# Sequence changes in a nanobody against a DUF3795 domain-containing protein

R104 of the target is an exposed arginine on a helix, flanked by K103 and W105, and the starting binder reaches it from several CDR2 residues at once. Around it lies a strongly basic surface: K68, K72, R75, R99, R100 and K103. Among these charges sit three acids, D71, D84 and D88, and a loop surface formed by G79, M80, S81, W128 and R129. A binder here must answer many positive charges without wasting the few negative ones.

The target is a DUF3795 domain-containing protein from Eubacteriales, and the binder is a single-domain antibody (VHH). Every structure and every outcome below is computed; none is measured in an assay. Residues are numbered sequentially along each chain, not by an antibody scheme. Each mutant is compared with the template, the best design so far.

Target sequence: MEPVMIAPCGMNCELCVSRQREKKKCPGCRGGDGHKPAGCVNCVIRNCARLPGSGFCYDCGQYCARIKSLDKRYRTSYGMSMLDNLEDLRTLGMEAFLRREEKRWTCPHCGAMLCVHRDKCPSCGVKWR

Starting binder sequence, the first template: QVQLQESGGGLVQPGGSLRLSCTASESLSGIYSMGWYRQISGKERELVARIYLFRDFEDYSDSVKGRFTITRDNTKNTVYLQMNSLKRGDTAVYYCNARFSDSEDGRKIWGQGTQVTVSS

The predicted pose of the binder on its target:
């Protein structure tokens, strides 16, 4: 997993269905807008003026309603917490955080990378959530 | 309001074992994750182990990996931390933590803390 694939909001874009598809893979939130979903191109968190290009929402000093709303949606629908990712990243640093992410998102049955938007492993089909 | 009750701390010799328990006052089904943090004197509170209740996955800090095991018992609304091969550096106040699935701001709830002392 690459550091650039961790969005300002704490999303791990390596786990996104748009990143994992066979063609026209999303370059991640920090990449160019080509092949990026329209909602990500226009994302108010990604485009936040308070967070120039290399920052994370934990740099803002206090989590705003926008990041809290995204966190709730991803936590309840997909089993990924943006706020947990942000705090883990802040306290561990990027290298240790990515090592944990690789373990966290590996299918326990076949070892393939999971997709956060799918309740089943993309490779073996075992339900993981 | 959900509350967390911790137990199992105490004094133990190096190489010894302890088992911490954390019981939620209601069903675990409304909880996204439960885990243990510790505060070593003079340091910031750090994650020790966390279990995601929506899947079978456990996080461990590198300093406890292979020695500590987090488990759950949904019928007792309880999460356990089995601590083996304890070292003097594991001396800390251990806090149970829960994060709710439906919290608007993702609030964490903390237990009272339990002292673990590893000393000969």
């Amino acid at each position: 997993m690459e550091p650039v694939m961790i969005a300002p909001c704490g999303m791990n874009c390596e786990l996104c269905v748009s990143r994992q598809r066979e063609k026209k893979k999303c370059p991640g939130c920090r990449g160019g807008d080509g092949h990026k979903p329209a909602g990500c191109v226009n994302c108010v968190i990604r485009n936040c003026a308070r967070l120039p290009g290399s920052g994370f929402c934990y740099d803002c000093g206090q989590y705003c309603a926008r990041i809290k709303s995204l966190d709730k949606r991803y936590r309840t629908s997909y089993g990924m917490s943006m706020l947990d990712n942000l705090e883990d990243l802040r306290t561990l640093g990027m290298e240790a955080f990515l090592r944990r992410e690789e373990k966290r998102w590996t299918c326990p049955h076949c070892g393939a990378m999971l997709c956060v938007h799918r309740d089943k492993c993309p490779s073996c089909g075992v339900k993981w959530r | 309001q959900v509350q967390l009750q911790e137990s199992g701390g105490g004094l133990v010799q190096p190489g010894g074992s302890l088992r911490l328990s954390c019981t939620a006052s209601e069903s675990l089904s409304g909880i996204y994750s439960m885990g243990w943090y510790r505060q070593i004197s003079g340091k910031e509170r750090e994650l020790v182990a966390r279990i995601y209740l929506f899947r079978d996955f456990e996080d461990y800090s590198d300093s406890v990996k292979g020695r500590f095991t987090i488990t759950r018992d949904n019928t007792k609304n309880t999460v356990y931390l089995q601590m083996n091969s304890l070292k003097r550096g594991d001396t800390a106040v251990y806090y149970c933590n829960a994060r709710f699935s439906d919290s608007e701001d993702g609030r964490k709830i903390w237990g009272q803390g339990t002292q673990v002392t590893v000393s000969s």

## 1. Y52F + F54W + D102L

This mutant changes two CDR2 residues and one in CDR3. In the template, binder Y52 hydrogen-bonds to and packs against target R104, F54 packs on G79 and R129, and D102 lies only at the edge of K72 and R75. The Y52F + F54W + D102L mutant shows much reduced predicted binding, and the template stays. The model settles on no reliable placement, so no new contacts can be read. Losing the tyrosine hydroxyl and the aspartate charge may both matter, but the three changes are not separated.

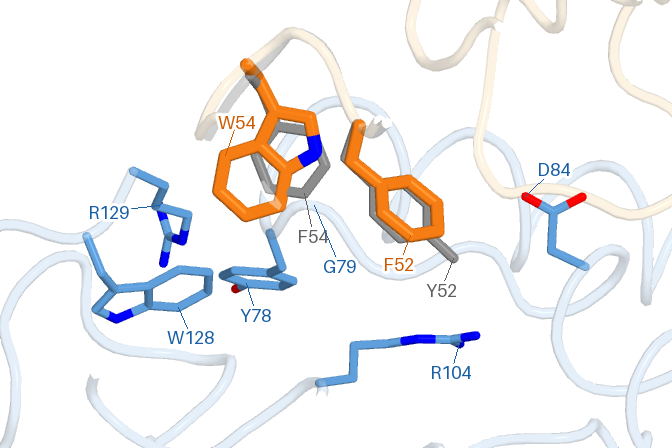
Y52F and F54W laid onto the earlier design's pose, with old side chains gray, new ones orange and target residues, including G79, R104 and R129, blue. The close-ups each come from a single predicted structure, whose polar contacts are dashed; the text follows the consensus of the predictions, so the two can differ.

## 2. R55K + F57Y

Both changes are in CDR2. Binder R55 hydrogen-bonds to the backbone of target R104 and packs on W128; F57 packs on K103 and R104. When introduced into this binder, R55K + F57Y is predicted to impair binding, and the template is kept. K55 still packs on W128 but loses its hydrogen bond and now sits as a like charge near R104. Y57 gains a hydrogen bond to the R104 backbone but no longer packs on K103. The lost bond at position 55 probably contributes, though the pair is tested only together.

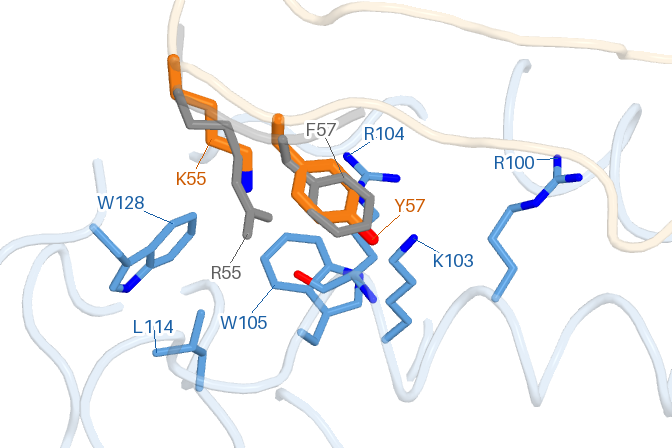
R55K and F57Y beside target residues R100, K103, R104 and W128.

## 3. Y52V + S101T + S103P

Here one CDR2 change joins two in CDR3. Y52 makes the R104 contacts already described, while S101 and S103 each hydrogen-bond to R75 through their own backbone. With Y52V + S101T + S103P, predicted binding weakens greatly, so the template does not change. The mutant has no dependable modelled pose. Valine cannot supply the aromatic ring or hydroxyl of Y52, and proline lacks a backbone NH; either could contribute, but the result cannot be assigned to one change.

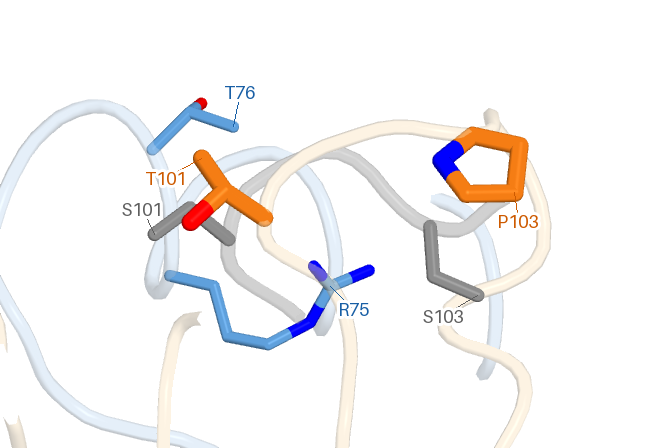
S101T and S103P near target residues R75 and T76.

## 4. R50N + S101A + E104Y

Binder R50, in CDR2, forms a salt bridge with target D88, though it also lies near the like charges of R100 and R104. In CDR3, S101 makes its backbone hydrogen bond to R75, and E104 forms a salt bridge with K72. The R50N + S101A + E104Y mutant shows a large predicted loss of binding, and the template remains in place. Its position on the target is unresolved. The mutant removes two charged side chains that had opposite-charge partners, a likely but unisolated cause.

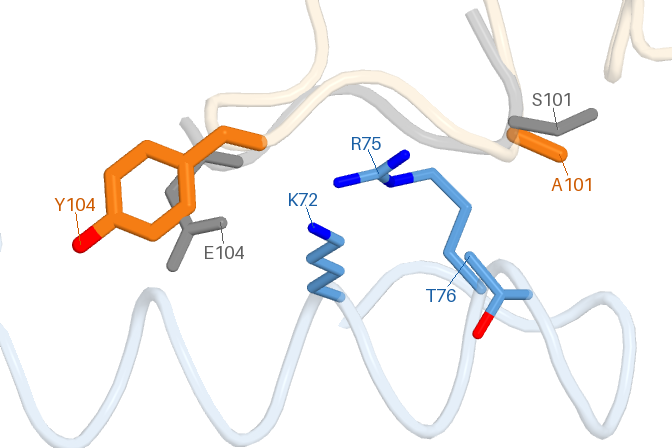
S101A and E104Y near target residues K72, R75 and T76.

## 5. F57M + D102N

This mutant replaces the CDR2 phenylalanine that packs on target K103 and R104, together with the CDR3 aspartate that grazes K72 and R75. When introduced into this binder, F57M + D102N is predicted to impair binding severely; the template is retained. No trustworthy pose emerges. Methionine gives up an aromatic ring beside basic side chains and asparagine gives up a negative charge, so both changes plausibly hurt, in unknown proportion.

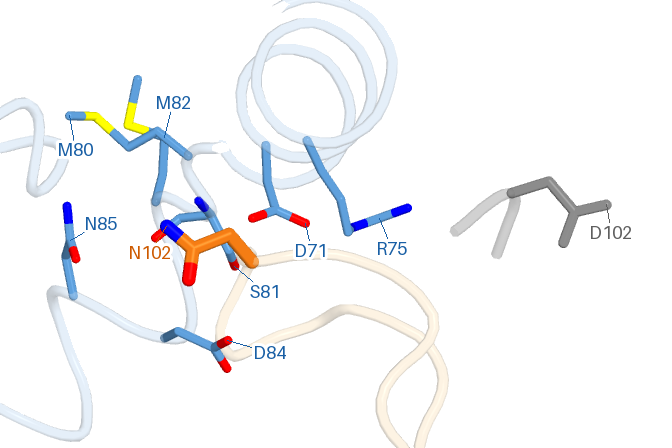
D102N laid onto the earlier design's pose, with target residues D71, R75 and D84 among those drawn.

## 6. S101K

A single CDR3 change places a lysine where S101 had contacted R75 only through its backbone. With S101K, predicted binding improves, and the mutant becomes the template. K101 keeps the same backbone hydrogen bond, and its side chain has no listed partner. Elsewhere, Y32 now also packs on M80, and binder R99 packs on R75 while losing its salt bridge with D71 and its hydrogen bond to S81. These mixed shifts do not explain the gain.

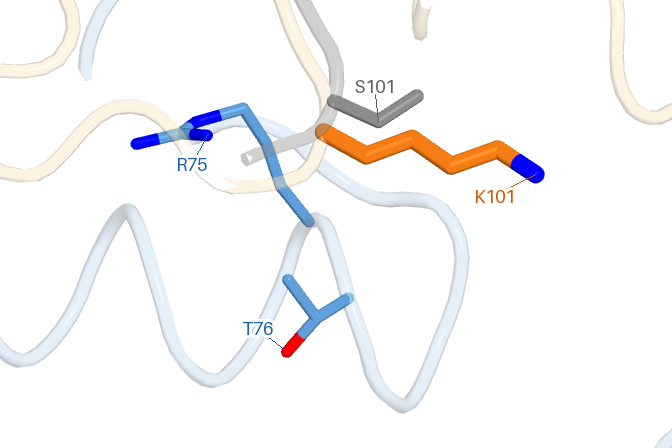
S101K near target residues R75 and T76.

## 7. E104D

This CDR3 change shortens an acidic side chain that both packs on and forms a salt bridge with target K72. The E104D mutant shows essentially unchanged predicted binding, and the template carries on as it was. D104 keeps the salt bridge but not the packing. Retaining the negative charge is probably what matters most here, since K72 still has its partner.

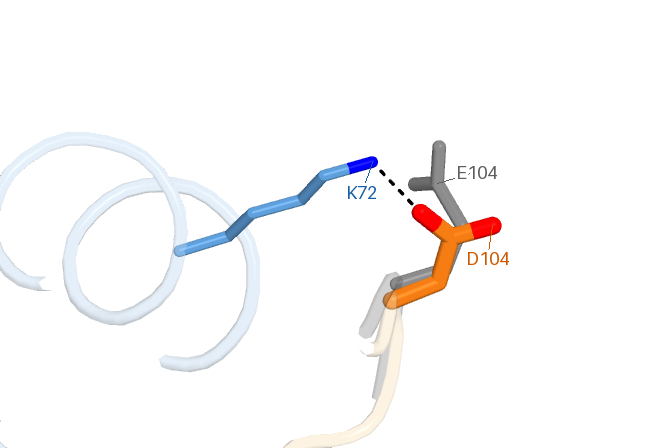
E104D beside target residue K72.

## 8. Y32P + F57W

In CDR1, Y32 packs on R75, G79, M80 and S81 of the target and hydrogen-bonds to R104 and to the backbone of G79 and S81. In CDR2, F57 packs on K103 and R104. When introduced into this binder, Y32P + F57W is predicted to impair binding greatly, leaving the template untouched. The modelled pose is too uncertain to give contacts. Proline cannot replace the aromatic ring and hydroxyl of Y32, a likely cause, although the effect of F57W is not separated.

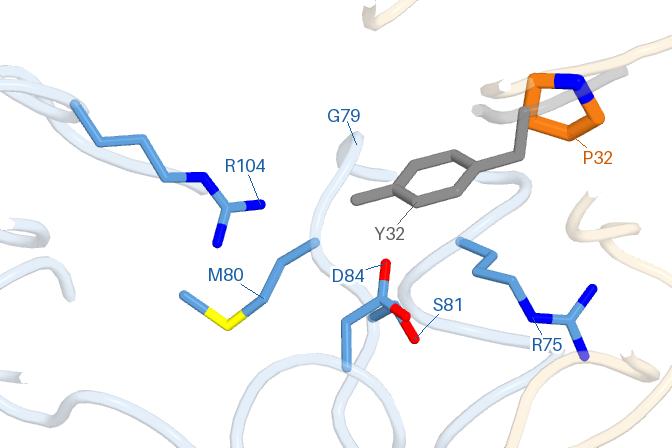
Y32P laid onto the earlier design's pose, near target residues R75, G79, S81 and R104.

## 9. D105A

Near the end of CDR3, D105 packs on target K68. With D105A, predicted binding holds about steady, and the template is not replaced. A105 packs on K68 and D71, but E104 loses its contacts with K72, and framework E44 loses a salt bridge with R90. Binder D59 gains a salt bridge with R100, and binder R99 gains one with D71. These exchanges may offset one another.

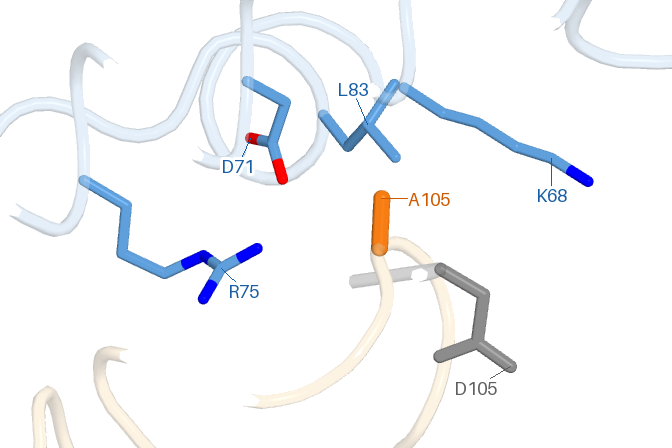
D105A near target residues K68, D71, R75 and L83.

## 10. S33A + S103Y + G106L

S33, in CDR1, barely reaches target D84. In CDR3, S103 hydrogen-bonds to R75 through its backbone, and G106 sits at the margin of D71, R75 and L83. The S33A + S103Y + G106L mutant shows reduced predicted binding, so the template holds. Y103 keeps the backbone hydrogen bond, and L106 gains packing on L83 and D84, but Y32 loses its hydrogen bond to the G79 backbone. Leucine's bulk may disturb the fit, though the three changes cannot be told apart.

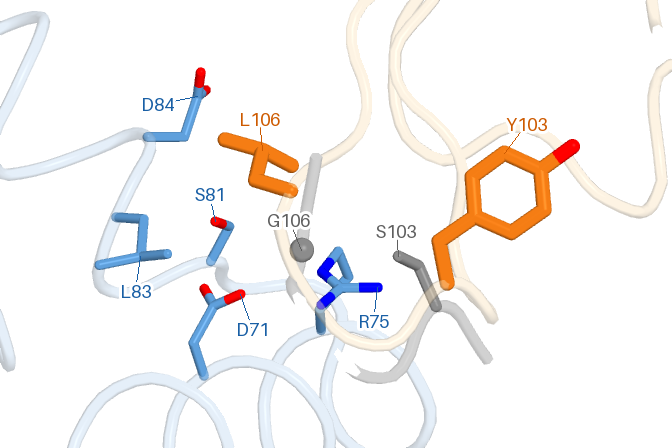
S103Y and G106L near target residues D71, R75, L83 and D84.

## 11. F54D

The CDR2 residue F54 packs on target G79 and R129, and this change puts an acid in its place. When introduced into this binder, F54D is predicted to have almost no effect on binding; the template is unchanged. D54 only skims G79 and W128 and forms no salt bridge with R129. The lost aromatic packing therefore appears to carry little weight.

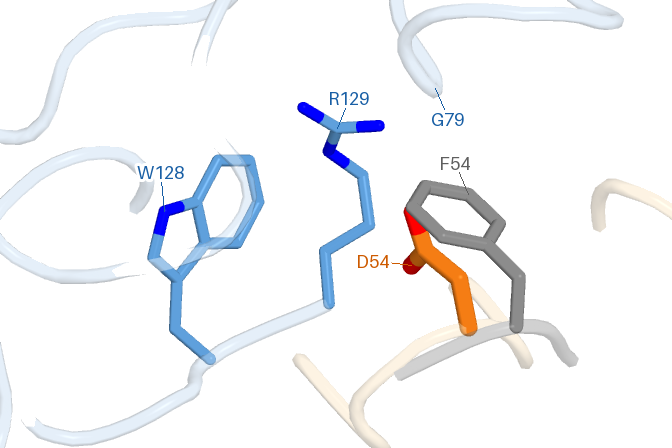
F54D near target residues G79, W128 and R129.

## 12. F54G

The same position, again packing on G79 and R129, is now stripped to glycine. With F54G, predicted binding improves, and this mutant is the new template. G54 has no lasting contact with the target, while binder D59 gains a salt bridge with R100. That salt bridge also appears with F54D, without a gain, so it cannot by itself explain the result. The contacts suggest only that a large side chain is dispensable here.

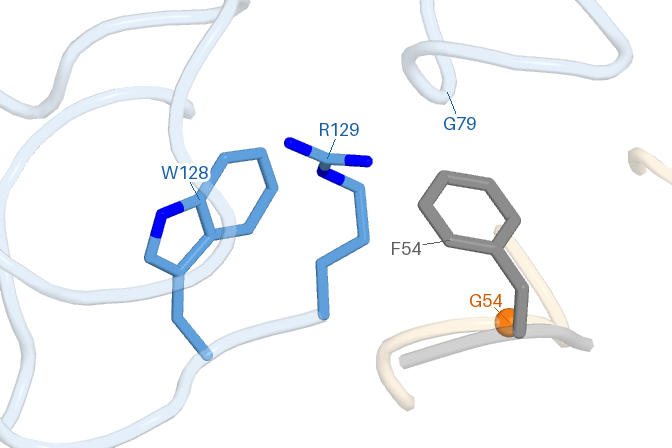
F54G near target residues G79, W128 and R129.

## 13. R99L

Binder R99, in CDR3, packs on target R75 and D84 and forms salt bridges with D84 and E87. The R99L mutant shows roughly unchanged predicted binding, and the template stands. L99 still packs on R75 but loses both salt bridges, while binder K108 shifts its own salt bridge from E87 to D84. That shift may partly compensate for the missing charge.

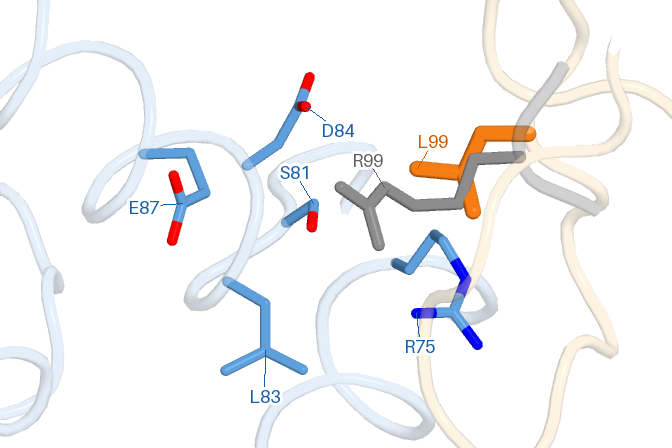
R99L near target residues R75, D84 and E87.

## 14. R55Q + D102E

R55, in CDR2, hydrogen-bonds to the backbone of target R104 and packs on W128, but its charge lies close to that of R104. D102, in CDR3, lightly touches K72, R75 and T76. When introduced into this binder, R55Q + D102E is predicted to improve binding, and the mutant becomes the template. Q55 keeps both earlier contacts and adds a hydrogen bond to the R104 side chain. E102 retains only the light contacts. Removing the like charge at position 55 is a plausible reason, but the two changes are not isolated.

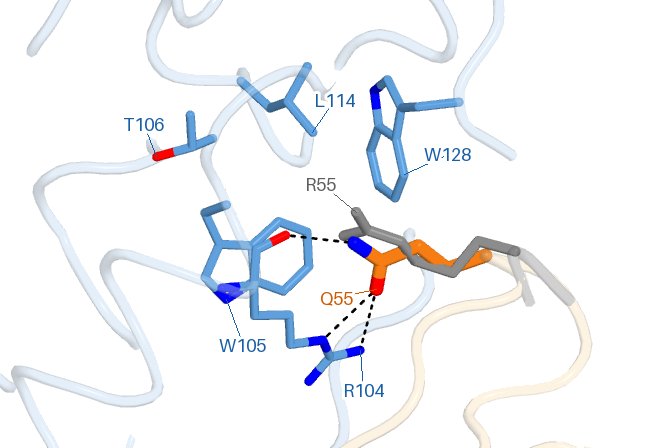
R55Q near target residues R104, W105 and W128.

## 15. R99K

Position 99 of the binder changes again, this time keeping its positive charge. Its arginine packs on R75 and forms salt bridges with D84 and E87. With R99K, predicted binding stays about level, and the template is kept. K99 holds the R75 packing and the D84 salt bridge, gains a hydrogen bond to S81 and loses E87. Keeping the charge near D84 may account for the small net effect.

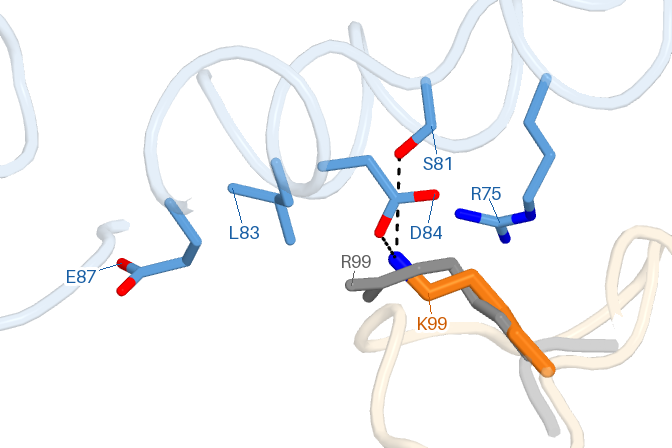
R99K near target residues R75, S81, D84 and E87.

## 16. Y32P

Y32 is now changed alone, with its packing on R75, G79, M80 and S81 and its hydrogen bonds to R104 and the G79 and S81 backbone all in place. The Y32P mutant shows far weaker predicted binding, and the template survives. P32 merely brushes G79, and binder R50 loses its salt bridge with D88. The loss of the aromatic, hydrogen-bonding side chain is the likely reason.

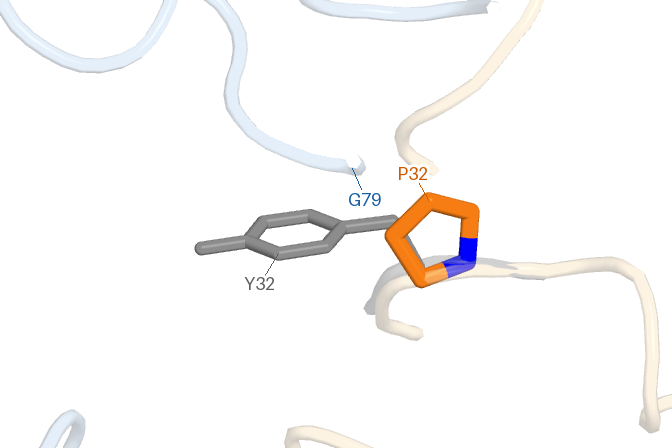
Y32P near target residue G79, with the old binder laid onto the new pose.

## 17. Y32W + Y52W + S103D

Two tyrosines become tryptophans: Y32, with the contacts just described, and Y52, which packs on R104. S103, bound to R75 through its backbone, becomes an acid. When introduced into this binder, Y32W + Y52W + S103D is predicted to improve binding, and it replaces the template. W32 keeps all four packing contacts and trades its earlier hydrogen bonds for one to D84. W52 also hydrogen-bonds to D84 and packs on D84, R100 and R104. D103 keeps the backbone bond. The broader aromatic surface probably helps, but no single change can be credited.

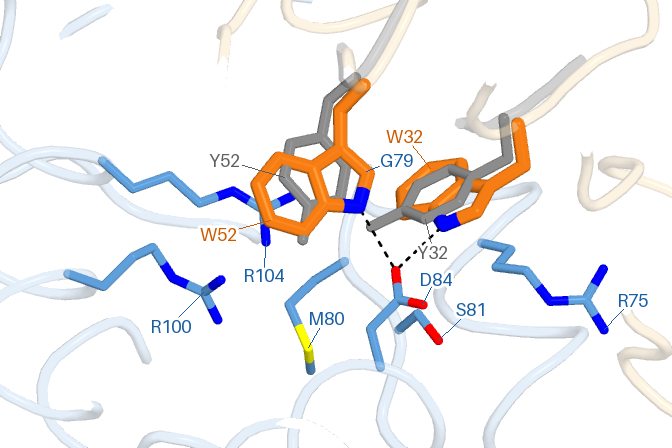
Y32W and Y52W near target residues R75, G79, D84, R100 and R104.

## 18. W32Y + F57E

This mutant restores tyrosine at position 32, where W32 packs on the loop and hydrogen-bonds to D84, and replaces F57, which packs on K103 and R104, with an acid. With W32Y + F57E, predicted binding weakens, and the template is final. Y32 recovers its hydrogen bonds to R104 and the G79 and S81 backbone, but E57 barely meets R104 and forms no salt bridge. W52 also loses its contacts with D84. Lost aromatic packing at position 57 is a reasonable suspect, not an isolated cause.

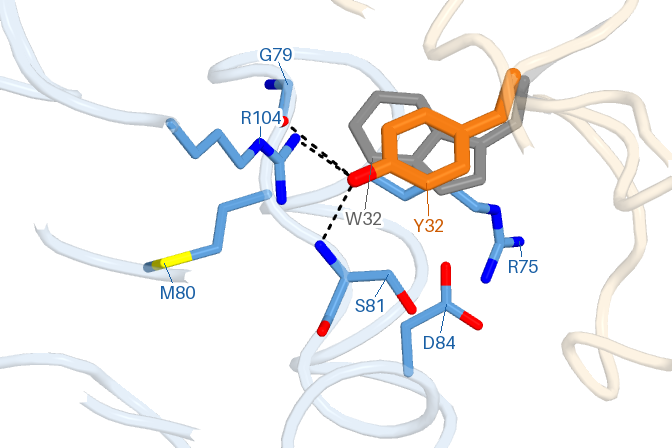
W32Y near target residues R75, G79, S81, D84 and R104.

## The final design

The last template, from mutant 17, is the best design overall, with predicted binding far better than the start. It carries Y32W, Y52W, F54G, R55Q, S101K, D102E and S103D.

Final binder sequence: QVQLQESGGGLVQPGGSLRLSCTASESLSGIWSMGWYRQISGKERELVARIWLGQDFEDYSDSVKGRFTITRDNTKNTVYLQMNSLKRGDTAVYYCNARFKEDEDGRKIWGQGTQVTVSS

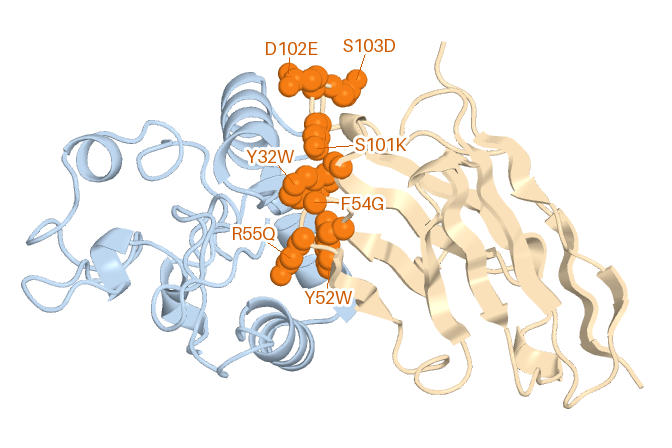
The whole final complex, with the target pale blue, the binder pale orange and the side chains that differ from the start shown as orange spheres.

## What the site asks of a binder

The predictions favor a large aromatic side chain at position 32, packed on R75 and the G79–S81 loop; proline alone is strongly disfavored there. They also favor an aromatic at 52 that reaches R104, with tryptophan promising, though always tested in company. Phenylalanine at 57 is worth keeping against K103 and R104: every mutant replacing it fares worse, but none replaces it alone. Position 55 seems to suit a neutral, hydrogen-bonding glutamine better than another positive charge near R104, with the same caution.

In CDR3, an acid at 104 answers K72, and aspartate serves about as well as glutamate. Acids at 102 and 103 fit the basic surroundings, but their separate value is unknown. Lysine at 101 is favored on its own, for reasons the contacts leave open. Positions 99 and 105 tolerate the changes tried, and 54 does best without a side chain. The predictions advise against giving up aromatic packing at 32, adding like charge beside R104, or assuming that every extra contact strengthens binding.